# A minibinder against a RimP N-terminal domain protein

The target was the ribosome maturation factor RimP N-terminal domain-containing protein from Mycoplasmatota.

Target sequence: MDYKKMLIDHFGNVIISAKLTNSFGNTFEVVVNYTDLNDVEDISRKISDFLDTQEWFNDEYTLEVLSKGEDLEIRFEQIGDFINNDVKVTFSKSFNGNEFIIAKILENLNDEIKFLWNQKGNIRKILIPKSEIKKIEKYIKF

Starting binder: MLKIEKEDLEYRFRRDKKTKEWNLSVSLPGGKPFLLEIKDNGPGSFEIIKIFDDVEVRIETKKVAKTREERREAIKEAIEKLIELLNELSS

The two are predicted to dock like this:
């Protein structure tokens, strides 16, 4: 069954995705394109009411409806906006045995990015080729 | 300096298959970590459950919510206070 199409037919394009998972029992997960808490709550209850009319959706299913937060990924053309910010750098292959590091962006070069990396107290300036980077993500430290 | 705003948060509403009770979970982008969990016990009643692995945050509400609108306002206030505290800690 195409769950996304079914929900879009009823609720419109606010529905981003819908899938059934069996990892923790039967969970039906719906992602919606709202950012406001009350809007997400309102659509969650409406989706629940609609699904309760569907014979395939019964007491065996947990329903989860979620907003999709902003994309954490920083694209290479955006690097200039994040100079002096800490980021999570995930490598295409490992870097000194690390799948990722937390580092501060110092400089965006044509083929490389310069980072300030605190390796367990050893503060280093490193140049990483963009070709070796799988993705860069915003990092929020607490 | 990165600043957390309400639009950055992931809001997850979960309806339990057995009890039909709703939970609200609030997390950072990417679904980790859990910042706040709120159990919705129906009209005029809710419970705030805080689960933080990496951040100690205390959010207390003493409001008695008699209506759904009062409950929503109390939850909104709790989220706003959490955001202020997280931004203060990350500065």
């Amino acid at each position: 069954m195409d769950y996304k199409k079914m929900l879009i037919d009823h609720f419109g394009n606010v529905i981003i995705s819908a899938k059934l998972t069996n990892s923790f029992g039967n969970t039906f997960e719906v992602v919606v394109n709202y950012t406001d808490l009350n809007d997400v709550e309102d659509i969650s209850r409406k989706i629940s009411d609609f699904l309760d009319t569907q014979e395939w959706f019964n007491d065996e299913y947990t329903l989860e409806v979620l907003s999709k937060g902003e994309d954490l990924e920083i694209r290479f053309e955006q690097i200039g906006d994040f100079i002096n910010n800490d980021v999570k750098v995930t490598f295409s292959k490992s870097f000194n045995g690390n799948e990722f590091i937390i580092a501060k962006i110092l400089e965006n070069l044509n083929d490389e990015i310069k980072f300030l990396w605190n390796q367990k107290g050893n503060i280093r300036k490193i140049l990483i080729p963009k070709s070796e980077i799988k993705k860069i993500e915003k990092y929020i430290k607490f | 300096m990165l600043k957390i705003e309400k639009e950055d948060l992931e809001y997850r509403f979960r309806r339990d298959k057995k009890t039909k009770e709703w939970n609200l979970s609030v997390s950072l982008p990417g679904g980790k970590p859990f910042l706040l969990e709120i159990k919705d016990n129906g009209p005029g009643s809710f419970e705030i459950i805080k689960i933080f692995d990496d951040v100690e945050v205390r959010i207390e509400t003493k409001k008695v919510a008699k209506t759904r609108e009062e409950r929503r306002e109390a939850i909104k206030e709790a989220i706003e206070k959490l955001i202020e505290l997280l931004n203060e800690l990350s500065s």

All structures and binding effects were computed, not measured.

## The paired strand and its neighbours

Trial 1 made the substitutions Phe13Leu + Lys17Ile + Arg72Leu in the starting binder, the initial reference. Phe13 lay against target Leu37, Val40, Glu41 and Ser44, Lys17 touched target Glu60 and Tyr61, and Arg72 formed salt bridges with target Glu41 and Asp42. The variant was a weaker predicted binder than the reference. Leu13 no longer reached target Leu37, and Leu72 could not pair with the acids. Either loss may have mattered.

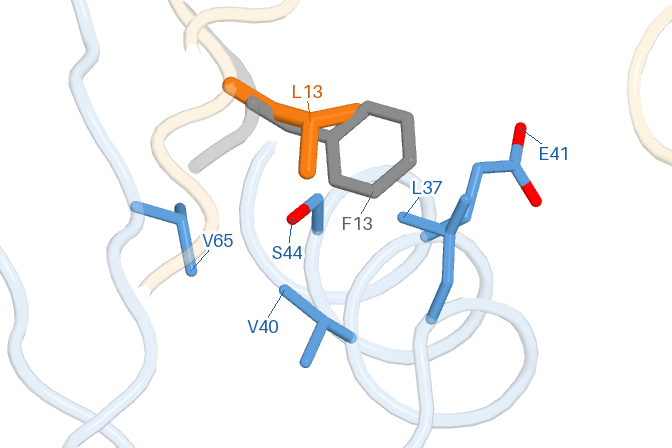
Phe13Leu, with the old side chain gray, the new one orange, and target Leu37, Val40, Glu41, Ser44 and Val65 blue. Only one of the repeated predictions is pictured each time, with dashes for its possible hydrogen bonds; the text follows the consensus of the predictions, so the two can differ.

Trial 2 introduced Leu2Gln + Arg15Tyr + Asp54Glu + Ser90Pro. Arg15 had hydrogen-bonded to target Ser48 and paired with target Asp52. The set was predicted to be neutral for binding and was not kept. Tyr15 rested on target Ser48 and Leu63, while binder Lys17 took up Asp52, perhaps compensating.

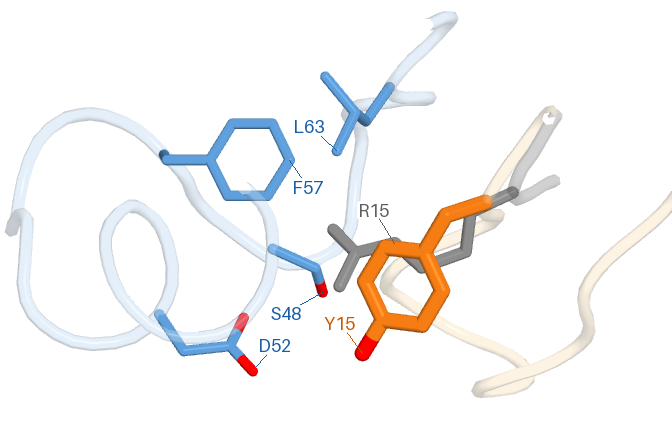
Arg15Tyr beside target Ser48, Asp52, Phe57 and Leu63.

Trial 3 combined Glu7Lys + Glu10Lys + Arg15Lys + Ser90Arg. Glu7 had grazed target Glu70, Glu10 touched target Leu66, and Ser90 brushed target Lys141. The model indicated improved binding, and this became the reference. Lys7 paired with target Glu70, and Arg90 reached target Phe142 and the Lys141 backbone. Lys15 retained target Ser48 without the Asp52 bridge. Placing a base near Glu70 plausibly helped, although no substitution was isolated.

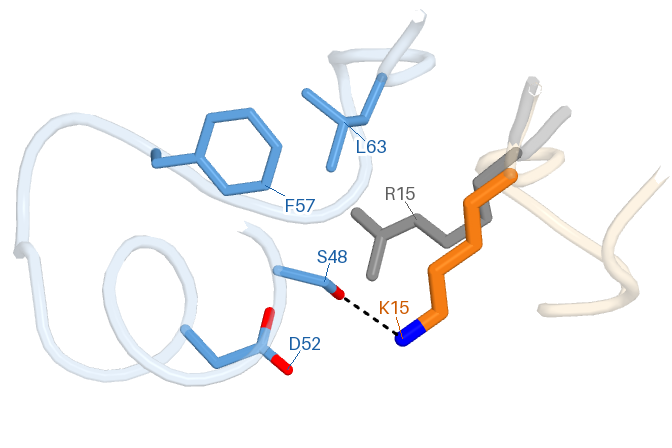
Arg15Lys beside target Ser48, Asp52, Phe57 and Leu63.

Trial 4 tested Phe13Trp + Pro29Asn + Ile51Phe. Phe13 faced the target helix, Pro29 touched target Leu72 and Ile140, and Ile51 had no lasting contact. Predicted binding was higher, and all three substitutions entered the reference. Trp13 kept the backbone hydrogen bond to target Val65 and exchanged target Leu37 for Arg45, while Asn29 bonded to the backbone of target Glu70. The broader ring, the added hydrogen bond or both could explain the gain.

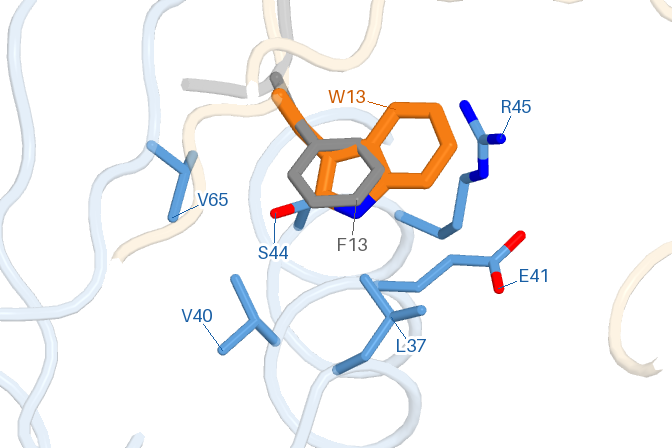
Phe13Trp among target Leu37, Val40, Glu41, Ser44, Arg45 and Val65.

Trial 5, Pro33Gly + Thr67Asn + Glu80Asp, changed residues with no stable hold on the target. Predicted binding was comparable to that of the reference, which stayed. The replacements made no lasting contacts either, consistent with positions outside the interface.

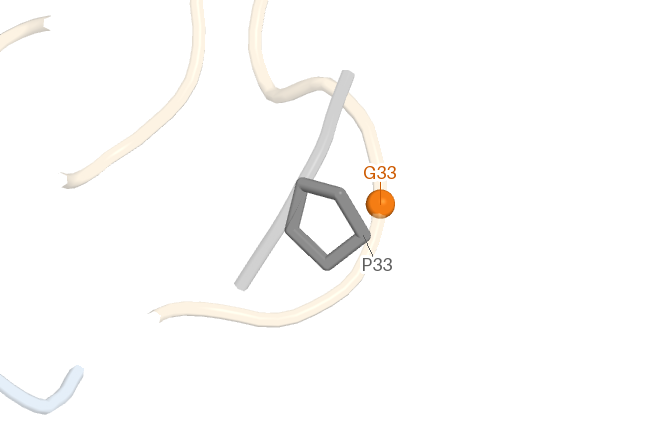
Pro33Gly, with the old binder overlaid on the new pose and no target residue near enough to draw.

Trial 6 restored starting residues through Trp13Phe + Asn29Pro + Phe51Ile + Arg90Ser. Trp13 had reached target Arg45, Asn29 target Glu70, and Arg90 target Ile140 and Phe142. The combination was a predicted loser for binding. Of those contacts only the one with Phe142 survived, supporting the view that some of the others contributed.

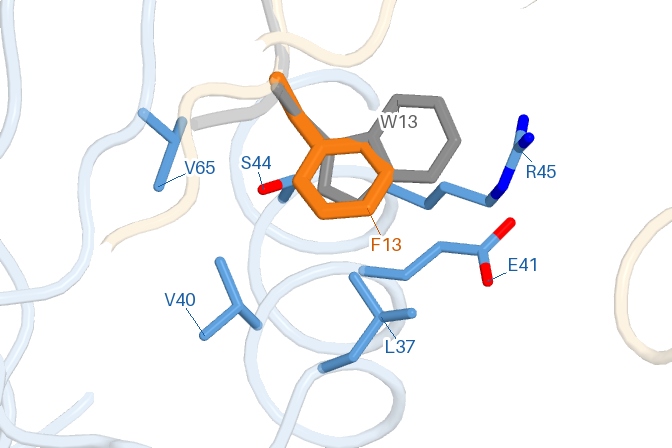
Trp13Phe among target Leu37, Val40, Glu41, Ser44, Arg45 and Val65.

## The target loop at Lys68 and Gly69

Trial 7 made Lys10Glu + Lys18Glu + Leu24Ile + Ile79Val. Lys10 had lain along target Lys68 and Gly69, Lys18 touched target Asp59, and both aliphatic residues met target Leu37. Modelled binding was impaired. Glu18 lost its contact, Glu10 only skimmed the target, and Ile24 and Val79 scarcely reached Leu37. Looser packing and added negative charge near an acidic surface were both plausible causes.

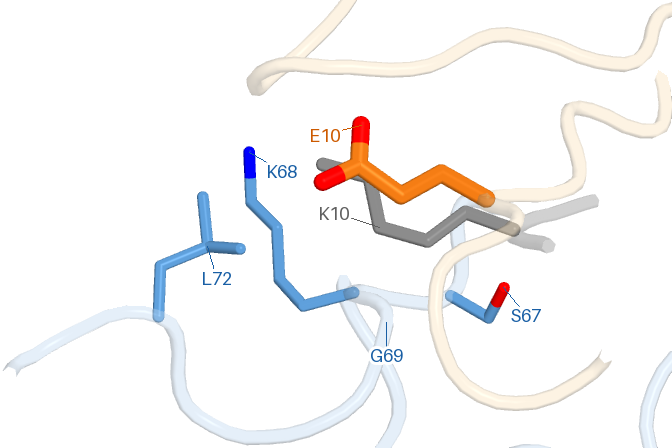
Lys10Glu near target Ser67, Lys68, Gly69 and Leu72.

Trial 8 introduced Tyr11Phe + Asn23Leu + Pro33Gly. Only Tyr11 had engaged the target, packing against its Leu37 and Val40 and bonding through the backbone to its Ser67. Predicted binding held steady, and the reference was retained. Phe11 kept all but the Val40 contact, suggesting that the hydroxyl was dispensable.

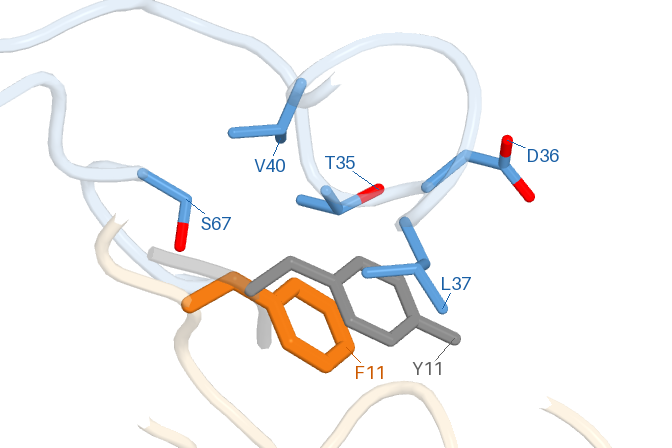
Tyr11Phe with target Thr35, Asp36, Leu37, Val40 and Ser67.

Trial 9 combined Ile4Val + Lys10Asp + Gly31Trp. Ile4 had touched target Ile140 and Phe142, Lys10 lined the target loop, and Gly31 grazed target Tyr139 and Ile140. This binder was predicted to be weaker than the reference. Val4 lost target Phe142, although Trp31 reached it, and Asp10 bonded to the backbone of target Gly69 but left Lys68. The new contacts apparently did not repay the losses.

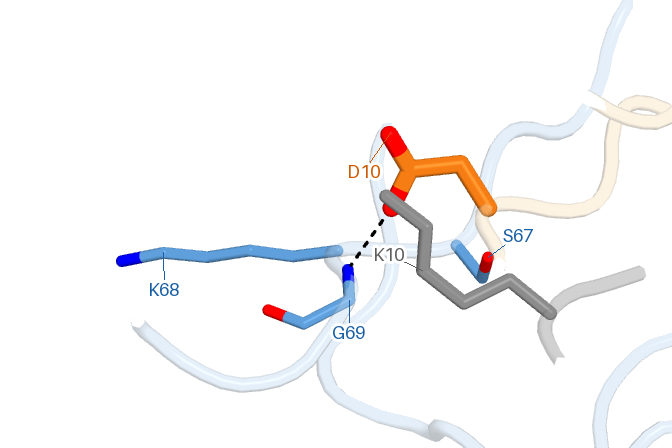
Lys10Asp near target Ser67, Lys68 and Gly69.

## The target helix from Leu37 to Asp52

Trial 10 tested Trp22Phe + Asn29Tyr + Arg71Gln + Leu89Phe. Trp22 had covered target Ser44, Arg45 and Ser48, while Asn29, Arg71 and Leu89 engaged target Glu70, Glu41 and Phe142, respectively. The set counted as a predicted loss for binding. Phe22 kept its partners, but the other three contacts disappeared, which may explain the decline.

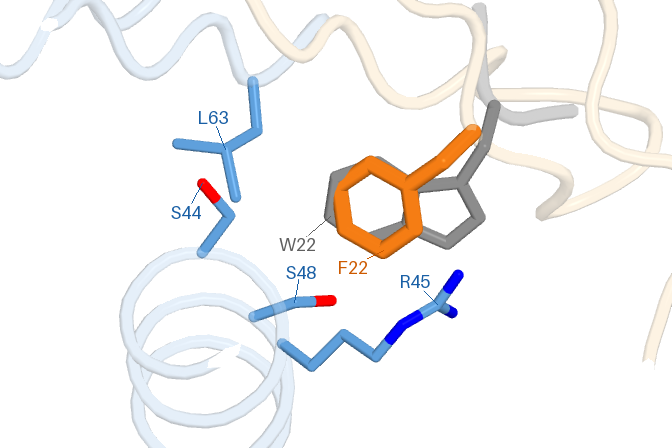
Trp22Phe with target Ser44, Arg45, Ser48 and Leu63.

Trial 11 made Arg12Ser + Lys15Phe + Lys17Ser + Ile75Lys. In the reference, Arg12 paired with target Glu64, both lysines paired with target Asp52, and Ile75 brushed target Leu37. The model indicated essentially unaltered binding, so the reference stood. Ser12 hydrogen-bonded to target Glu64, Phe15 and Ser17 kept their backbone pairing, and Lys75 replaced binder Arg71 as the partner of target Glu41. These interactions may have cushioned the loss of salt bridges.

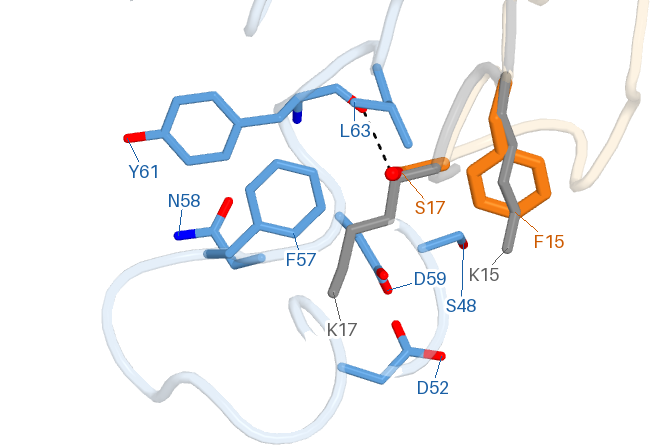
Lys17Ser + Lys15Phe with target Ser48, Asp52, Phe57, Asn58, Asp59, Tyr61 and Leu63.

Trial 12 introduced Lys15Asp + Leu28Ala + Gly31Ala + Ile79Val. Lys15 had engaged target Ser48 and Asp52, Leu28 target Ile140 and Phe142, and Ile79 target Leu37. Predicted binding was lower. Asp15 kept Ser48 but could not pair with Asp52, Ala28 lost Ile140, and Val79 hardly met Leu37. An acid facing an acidic patch, together with thinner packing, was a likely cause.

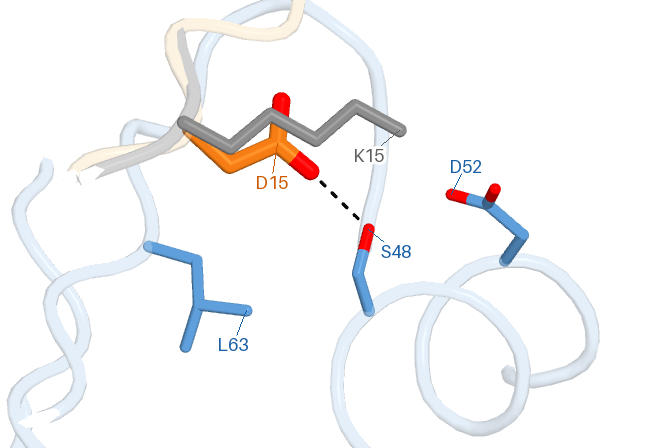
Lys15Asp beside target Ser48, Asp52 and Leu63.

Trial 13 combined Trp13Phe + Asp40Glu + Arg72Lys. Binder Trp13 and Asp40 had both contacted target Arg45, and Arg72 bridged target Glu41 and Asp42. The result was a weaker predicted binder than the reference. Neither Phe13 nor Glu40 held Arg45, and Lys72 paired only with Asp42. The broad indole and guanidinium groups may have spanned this helix better than their replacements.

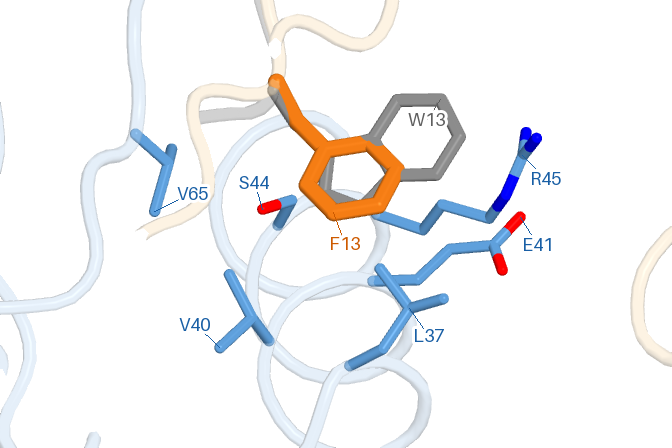
Trp13Phe against target Leu37, Val40, Glu41, Ser44, Arg45 and Val65.

Trial 14 tested Leu24Glu + Arg72Ala + Arg90Lys. Leu24 had rested on target Leu37, Arg72 on target Asn38, Glu41 and Asp42, and Arg90 on target Ile140 and Phe142. This was a predicted loser by a large margin. Glu24 gave up Leu37 and sat near target Glu41, Ala72 made no salt bridges, and Lys90 lost Phe142. Adding an acid beside Glu41 while removing a countercharge probably compounded the damage.

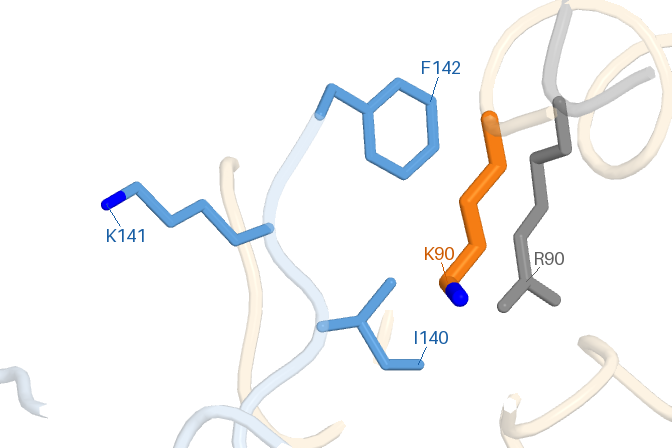
Arg90Lys near target Ile140, Lys141 and Phe142.

## The target strand and C-terminal tail

Trial 15 made Lys15Glu + Leu28Arg + Arg71Gly + Leu86Ala. Lys15 and Arg71 had paired with target Asp52 and Glu41, respectively, and both leucines touched target Phe142. The calculation pointed to impaired binding. Those salt bridges vanished, Arg28 held only target Ile140, and Ala86 scarcely reached Phe142. Both charge pairing and nonpolar cover appeared to suffer.

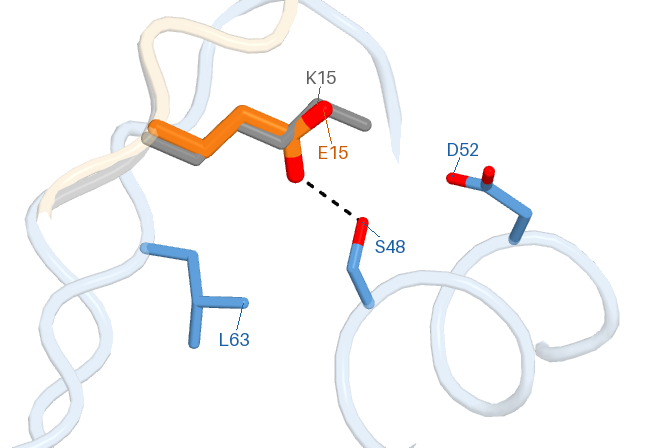
Lys15Glu beside target Ser48, Asp52 and Leu63.

Trial 16 introduced Tyr11Phe + Lys15Ala + Lys18Glu + Leu89Ile. Tyr11 had touched target Leu37 and Val40, Lys15 target Ser48 and Asp52, Lys18 target Asp59, and Leu89 target Phe142. Predicted binding fell. Ala15 retained only its backbone bond to target Leu63, and Glu18 placed an acid against Asp59. Since Tyr11Phe had been tolerated earlier and Ile89 kept its contact, the lysine replacements were the likelier causes.

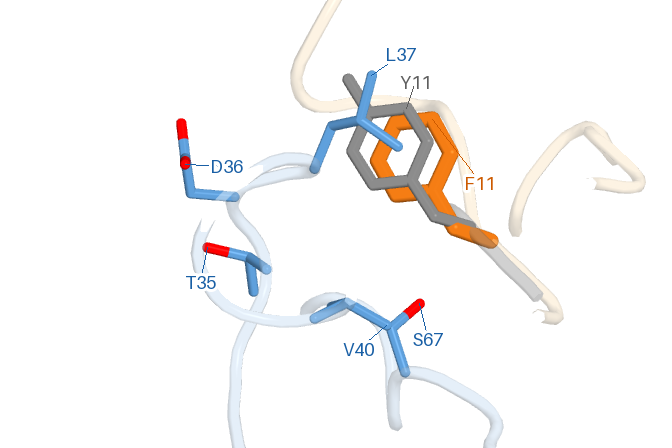
Tyr11Phe near target Thr35, Asp36, Leu37, Val40 and Ser67.

Trial 17 combined Arg14Asn + Leu24Trp + Gly30Met. Arg14 had touched target Thr62 and paired with target Glu64, Leu24 met target Leu37, and Gly30 shared a backbone hydrogen bond with target Ile140. The variant was expected to bind more weakly than the reference. Asn14 hydrogen-bonded to Glu64, Trp24 still met Leu37, and Met30 gained packing but lost the backbone bond. Extra bulk seemingly did not replace the lost polar interactions.

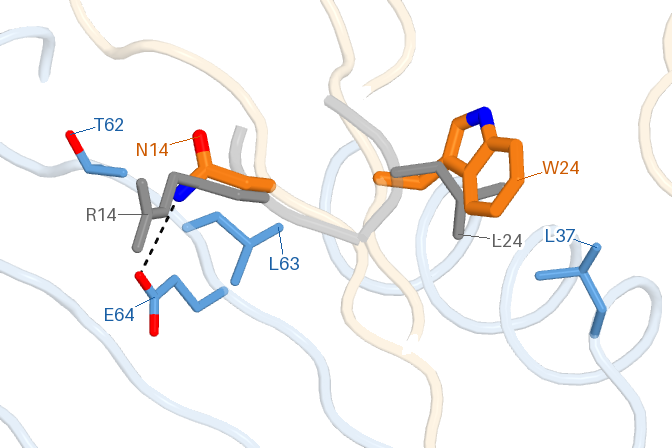
Arg14Asn + Leu24Trp with target Leu37, Thr62, Leu63 and Glu64.

Trial 18 tested Ile4Val + Lys10Gln + Ser27Thr. Ile4 had touched target Ile140 and Phe142, Lys10 lay along target Lys68 and Gly69, and Ser27 had no lasting partner. The set amounted to a predicted loss for binding. Val4 again missed Phe142, and Gln10 traded its packing for a bond to the backbone of target Ser67. As in trial 9, either position could have been responsible.

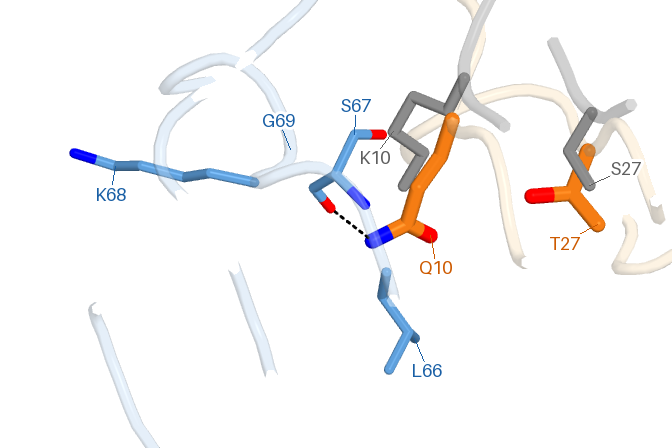
Lys10Gln + Ser27Thr near target Leu66, Ser67, Lys68 and Gly69.

## The whole interface

The best predicted binder came from trial 4 and carried Glu7Lys + Glu10Lys + Phe13Trp + Arg15Lys + Pro29Asn + Ile51Phe + Ser90Arg. It was predicted to bind better than the starting design, with a confidently modelled interface.

Final binder: MLKIEKKDLKYRWRKDKKTKEWNLSVSLNGGKPFLLEIKDNGPGSFEIIKFFDDVEVRIETKKVAKTREERREAIKEAIEKLIELLNELRS

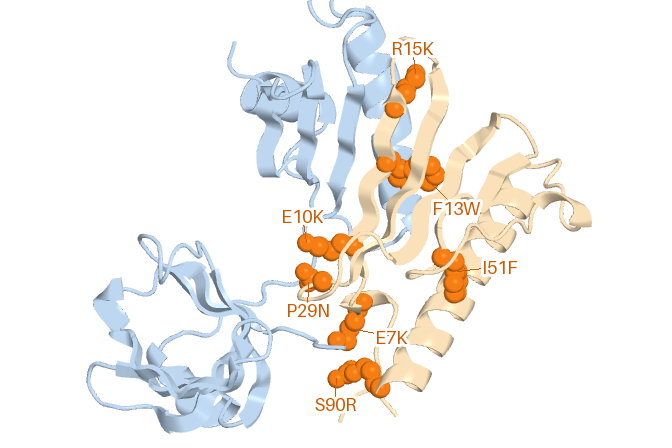
The final complex, with the target pale blue, the binder pale orange and side chains that differ from the start as orange spheres.

The predictions favoured a binder strand whose positions 11, 13 and 15 paired through the backbone with target Ser67, Val65 and Leu63. Aromatic side chains covered the neighbouring target helix: Tyr or Phe at 11, and Trp at 13 and 22. Binder Leu24 and Ile79 met target Leu37, while binder Ile4, Leu28, Leu86, Leu89 and Arg90 gathered around target Ile140 and Phe142. Binder Asn29 and Gly30 supplied hydrogen bonds to the target backbone.

Around this core, the predictions favoured basic binder residues facing target acids: Lys7 at Glu70, Arg12 and Arg14 at Glu64, Lys15 and Lys17 at Asp52, Lys18 near Asp59, and Arg72 at Glu41 and Asp42. Lys was also preferred at binder position 10. Not every salt bridge was essential, since variants with an aromatic residue at 15, one also carrying Ser at 12 and 17, held level.

The predictions disfavoured sets that put acids at binder positions 10, 15, 18 or 24, replaced Arg72, or trimmed the nonpolar side chains around target Leu37 and Phe142. Because every trial changed several residues, these preferences remained inferences from combinations.